The target is a non-specific serine/threonine protein kinase from Pentapetalae, a large group of flowering plants, and the sequence shown may be one domain of it. The site is a surface of helices and loops, where nonpolar side chains lie among charged ones. The binder is an 81-residue minibinder with three helices.

Target sequence: MGSCFSSRIKAAESPLHHGVNLSSKMSPVSVPRTEGDILQASNLKSFNFNDLRTATRNFRPDSVLGEGGFGCVFKGWIDENTFTASKPGTGMVIAVKRLNQEGFQGHHEWLAEINYLGQLDHPNLVKLVGYCLEDDHRLLVYEFMPKGSLENHLFRRNSYFQPLSWNLRMKVALGAAKGLEFLHSDEVKVIYRDFKTSNILLDSNYNAKLSDFGLAKDGPTGDKSYVSTRVMGTHGYAAPEYVATGHLTARSDVYSFGVVLLEMLTGKRAVDKNRPSREHNLVDWAKPYLTSKLQCLSTEPKVRPKMTAVVKALEQLQDSGGDKGVHQNAAVHSSHPTSRYALKKNPDGPQPSASPLST

Starting binder: SRNYEGFSADEVDIIEEVEPYFPGLRQELSDVITEEKFEQLLVILGFALADNDDPDISDDEANRRLEDSLEQVREIYRRRQ

All structures and binding outcomes here are computed predictions, and none has been measured. Each step applies mutations to the working design, the best so far, and is compared with it. Residues numbered up to 81 are the binder's, and all higher numbers are the target's.

Step 1 introduces L41Y/R74K, and the predicted binding verdict is strongly unfavorable. Leu41, in helix 2, sits among the target's Trp166, Leu261, Leu265 and Leu317, whereas Arg74 only grazes Gln316. The variant has no reliable placement on the target. A bulky, hydroxyl-bearing ring probably fits that nonpolar cluster poorly, although the two mutations are not tested separately.

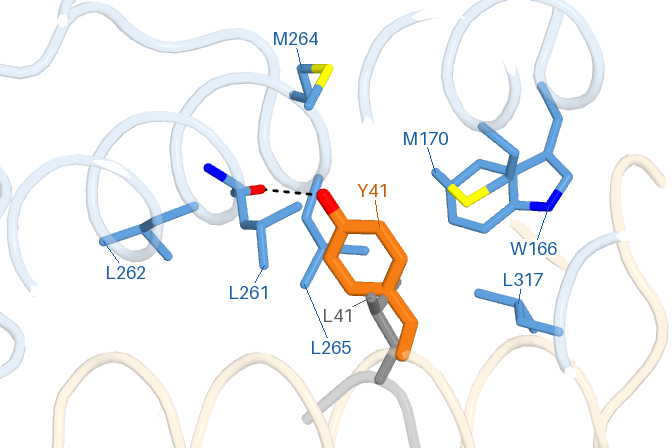
L41Y near target Trp166, Leu261, Leu265 and Leu317, with the old side chain gray, the new one orange and target residues blue. Here and below, any dashes link polar atoms that lie close in one sampled model; the description keeps to bonds found in a majority of the models.

After step 2, I33L/L49K, predicted affinity stands far below that of the working design. Ile33, in a loop, rests on Trp166. Leu49, in helix 2, fits against Tyr255, Gly258, Val259 and Val283. No dependable complex emerges, and the cost of burying a lysine charge is a likelier cause than the exchange of isoleucine for leucine.

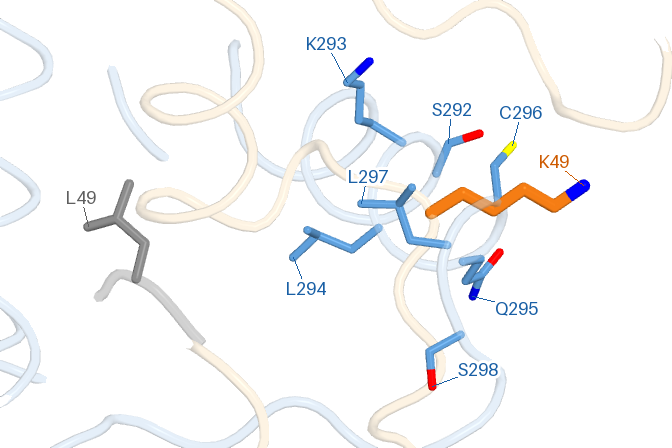
L49K, laid onto the earlier design's pose, with target residues Ser292 to Ser298.

Step 3 makes P20A, and the modelled grip is tighter than before. Neither residue holds a steady contact from this position in helix 1, and a few contacts elsewhere disappear, so the interface does not explain the gain. Alanine may stabilize the helix, since it supplies the backbone hydrogen bond donor that proline lacks. P20A enters the working design.

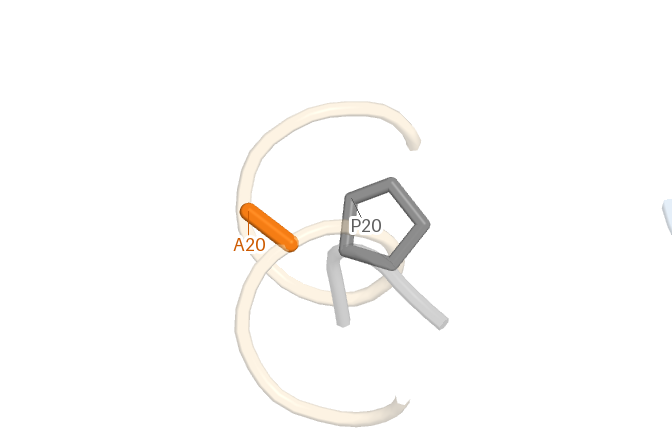
P20A, with no target residue close enough to be drawn.

For L42K, in step 4, the computed verdict is sharply unfavorable. Leu42, in helix 2, lies against the target's Tyr289 and Leu290, and with lysine there the binder finds no convincing pose. This single mutation suggests that the patch cannot accommodate a positive charge, perhaps partly because the target's Lys293 is close by.

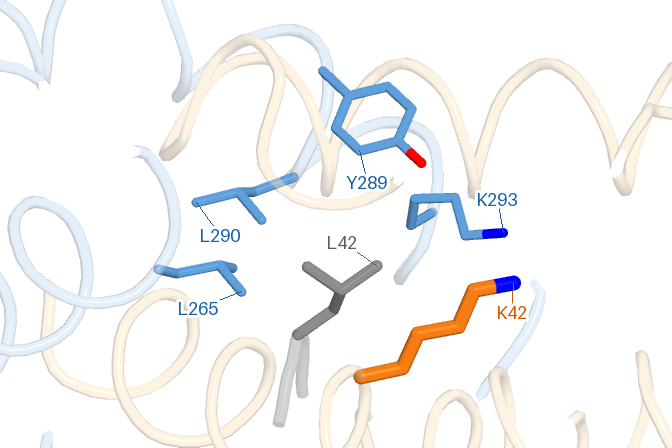
L42K, laid onto the earlier design's pose, with target Leu265, Tyr289, Leu290 and Lys293.

With L45I/L66F, step 5 lifts predicted affinity above that of the working design. In helix 2, Ile45 keeps the contacts with Leu261 and Leu262 and trades Leu290 for Leu265. In helix 3, Phe66 retains Pro305 and Ala309 and also reaches Val310 and Ala313. Either change could improve nonpolar packing, and both are carried forward.

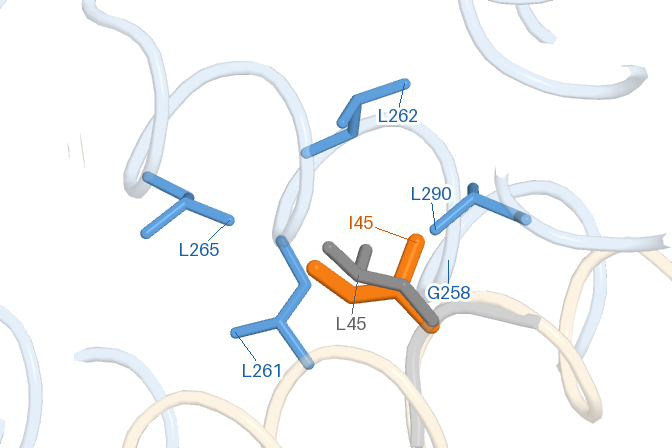
L45I among target Leu261, Leu262, Leu265 and Leu290.

The D51Y/N52R variant of step 6 is predicted to grip about as tightly as before. At these loop positions, Tyr51 gives up the aspartate's salt bridge to Lys287 and leans on Pro240. Arg52 presses against the target's Arg251, which the asparagine only brushed, bringing like charges together. New packing may offset poorer electrostatics, and the pair is not kept.

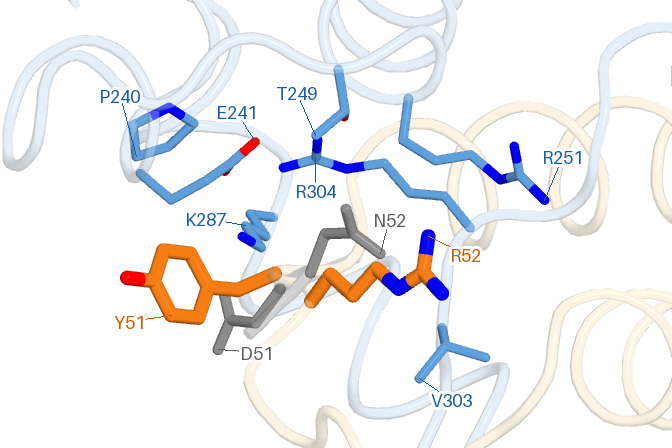
D51Y/N52R near target Pro240, Arg251 and Lys287.

Step 7 combines R2L/D13E/P23R/F47Y, and the predicted verdict is favorable. Near the N-terminus, Leu2 settles on Tyr289, Ser292 and Lys293, where arginine had no lasting contact, and its neighbor Asn3 gains hydrogen bonds to Ser292 and Gln295. Glu13 and Arg23, in helix 1, make no steady target contact. Tyr47, in helix 2, keeps Leu294 and Lys302 but loses Pro305. Anchoring of the N-terminus is a plausible explanation, though no mutation is isolated. All four join the working design.

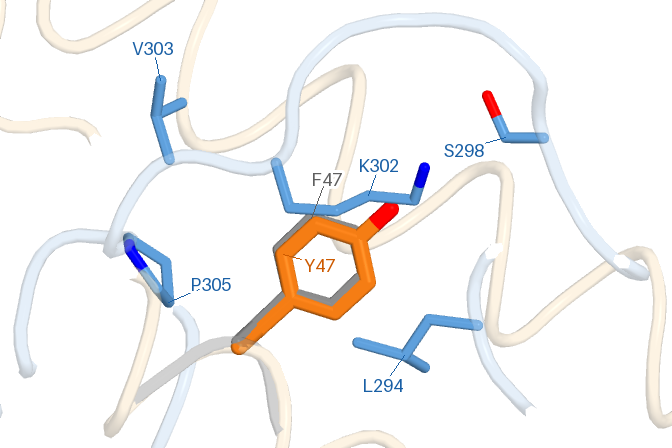
F47Y beside target Leu294, Lys302 and Pro305.

After E13D/E28Q/D31G/F66L, in step 8, computed affinity stands level with that of the working design. Positions 13, 28 and 31 have little contact with the target before or after. Leu66 surrenders Val310 and Ala313, so the ring's extra reach appears dispensable in this combination, a reason not to credit step 5 to phenylalanine alone. The working design keeps Phe66.

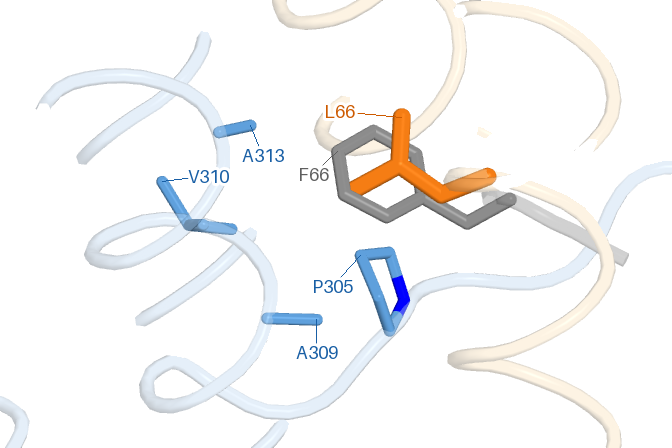
F66L with target Pro305, Ala309, Val310 and Ala313.

Step 9 makes L2G/Y21S/L42R/I44Q, and the modelled grip is far looser. Besides Leu2 and Leu42, it replaces Tyr21, which touches Lys268 and Trp285 and hydrogen bonds to the Thr266 backbone, and Ile44, which meets Ala313, Leu314 and Leu317. No credible pose remains. Arginine at 42 echoes the lysine of step 4, but with so much packing removed the blame cannot be apportioned.

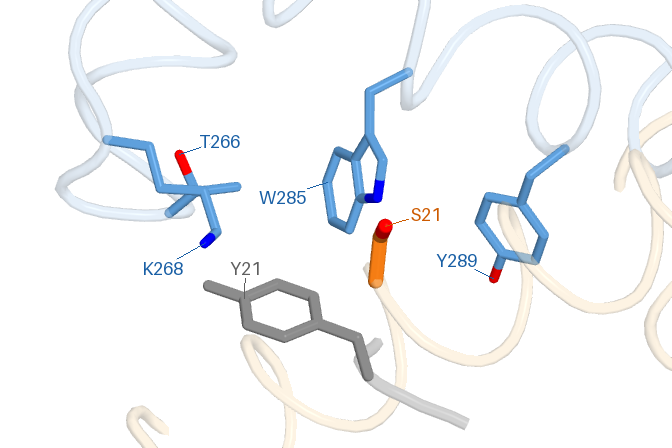
Y21S, laid onto the earlier design's pose, with target Thr266, Lys268, Trp285 and Tyr289.

For E28F/N63W, in step 10, the predicted verdict is neutral. Phe28, in helix 1, finds Pro356, whereas glutamate only skimmed Arg340 and Tyr341. Trp63, in helix 3, adds Thr308 to its Ala309 contact but forfeits the asparagine's hydrogen bond to the Lys306 backbone. The added aromatic surface seems at most to repay what is lost, and neither mutation is retained.

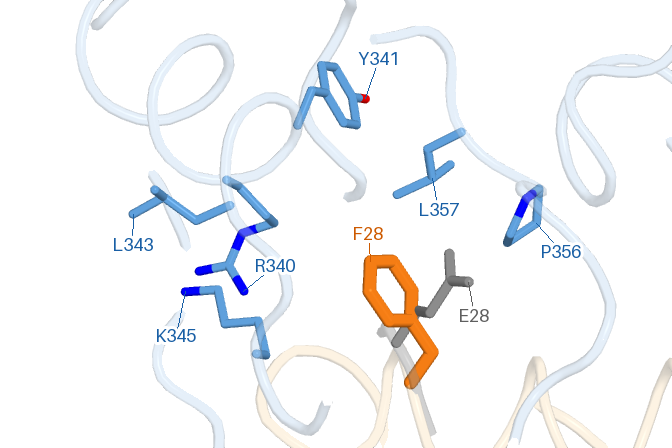
E28F with target Arg340, Tyr341 and Pro356.

Step 11, Y47W/R64Y, leaves predicted affinity level with that of the working design. Trp47 holds Leu294 and Lys302 and extends to Val303, while Tyr64, in helix 3, abandons the arginine's salt bridge to Glu300. Position 47 evidently has room for a larger ring, but the pair offers no net benefit and is set aside.

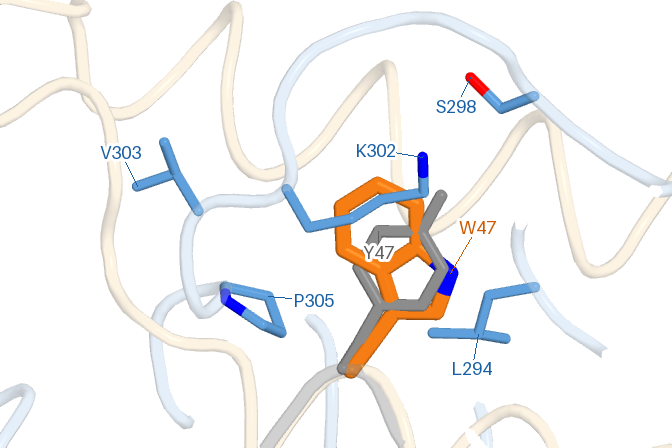
Y47W beside target Leu294, Lys302 and Val303.

The F7L/F22Y/E28Q/L49Y variant of step 12 has a computed grip much like the working design's. Tyr49 preserves the leucine's contacts, adds Leu262, Lys287 and Leu290, and hydrogen bonds to the Gly258 backbone. However, Leu7 loses the phenylalanine's hold on Pro288, Thr291 and Ser292. Tyr22 exchanges Leu265 and Trp285 for Ala286, and Gln28 has no steady partner. Gains and losses may cancel, and none of the four is kept. Position 49 accepts a large uncharged residue, which points to charge as the difficulty in step 2.

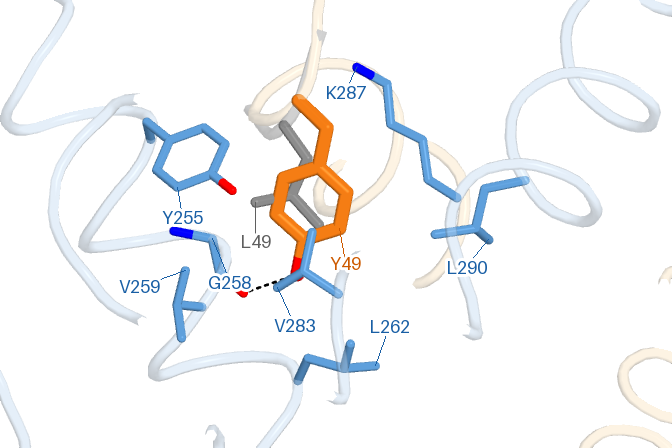
L49Y among target Tyr255, Gly258, Leu262, Val283 and Leu290.

Step 13 introduces N3T/E5D/I44L/I45D, and the predicted verdict is heavily unfavorable. Asn3 bonds to Ser292 and Gln295, Glu5 hardly reaches Gln295, and both isoleucines sit on nonpolar target surface. The variant cannot be placed with confidence. The chief suspect is Asp45, which would put a carboxylate among Leu261, Leu262 and Leu265, though the other mutations may contribute.

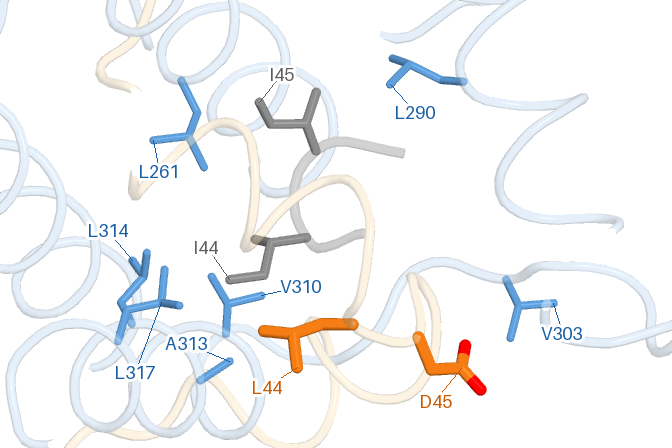
I44L/I45D, laid onto the earlier design's pose, with target Leu261, Leu290, Ala313, Leu314 and Leu317.

After I57W, in step 14, modelled affinity stands about where it did. Like isoleucine, the tryptophan rests on Val303, and it adds a hydrogen bond to Arg251 that involves the backbone. This loop position appears to tolerate bulk without rewarding it, and Ile57 stays.

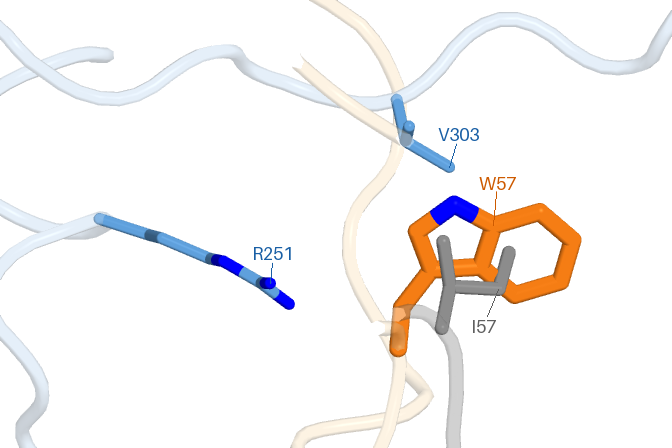
I57W beside target Arg251 and Val303.

With F38Y/D51E, in step 15, the predicted grip is no tighter or looser. Tyr38, in helix 2, meets Leu265 as phenylalanine does. Glu51 maintains the salt bridge to Lys287 and also touches Pro240. Both mutations preserve the existing chemistry, which may explain why so little changes, and neither is adopted.

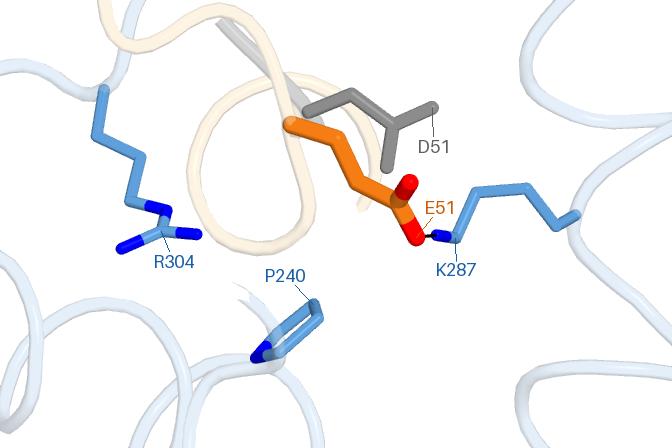
D51E with target Pro240, Lys287 and Arg304.

For E28A/Y47M, in step 16, the computed verdict is neutral. Ala28 drops a marginal contact, and Met47 covers Leu294 and Lys302 as tyrosine does. A flexible nonpolar chain therefore seems able to stand in for the ring. The working design is unchanged.

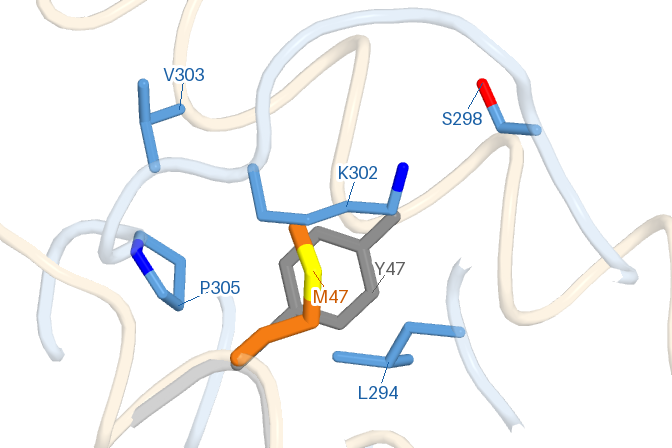
Y47M beside target Leu294 and Lys302.

Step 17 makes D10E/R64Q/R65H/R79A, and predicted affinity stands level with that of the working design. Positions 10 and 79 have no steady target contact in either form. Both arginine salt bridges to Glu300 vanish, although His65 still touches that residue and bonds to the Pro301 backbone. These bridges may be worth little, or a new one from binder Glu67 to Lys312 may compensate. The mutations are not kept.

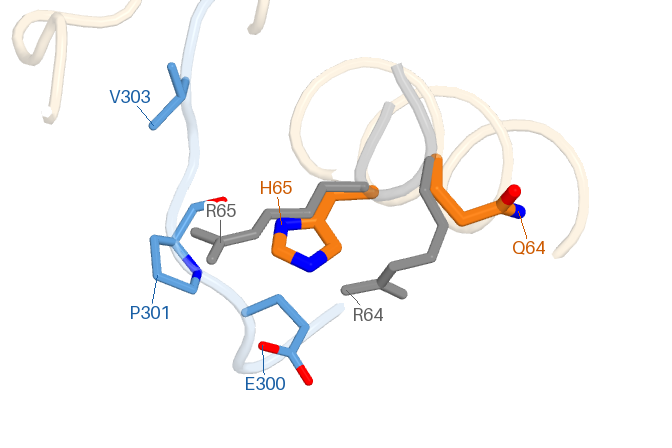
R64Q/R65H with target Glu300, Pro301 and Val303.

The best design is thus the one from step 7, carrying R2L/D13E/P20A/P23R/L45I/F47Y/L66F. It is predicted to bind far better than the starting design, with a confidently modelled interface.

Final binder: SLNYEGFSADEVEIIEEVEAYFRGLRQELSDVITEEKFEQLLVIIGYALADNDDPDISDDEANRRFEDSLEQVREIYRRRQ

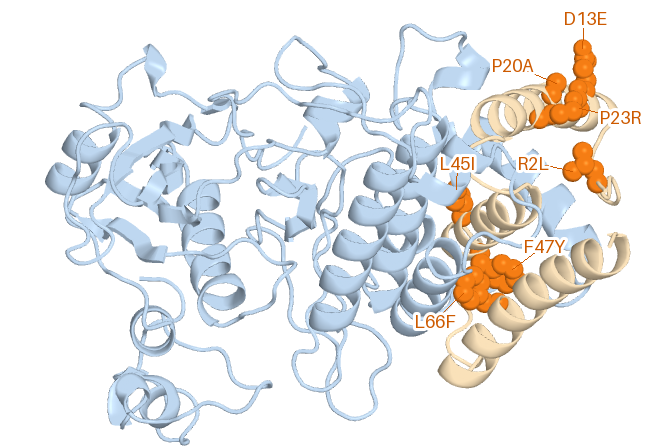
The final complex, with the target pale blue, the binder pale orange and side chains that differ from the start as orange spheres.

For this target, the predictions favor a nonpolar core on binder helix 2, with leucine at 41 and 42, isoleucine at 44 and 45, and leucine or tyrosine at 49. These face a surface that includes the target's Trp166, Tyr255, Leu261, Leu262, Leu265, Leu290 and Leu317. Around the core, the favored design places Tyr21 and Phe22 against Trp285, Leu2 and Asn3 along Ser292, and a nonpolar residue at 66 against Pro305 and Ala309. Alanine is preferred to proline at 20. Position 47 accepts various aromatic or nonpolar side chains, while extra bulk or altered salt bridges at 28, 51, 57, 63 and 64 bring no predicted gain in the combinations tried.

Above all, the predictions favor keeping charge out of the core. The evidence is direct for lysine at 42. Lysine at 49, aspartate at 45, glutamine at 44 and tyrosine at 41 also look best avoided, although each is seen only alongside other mutations.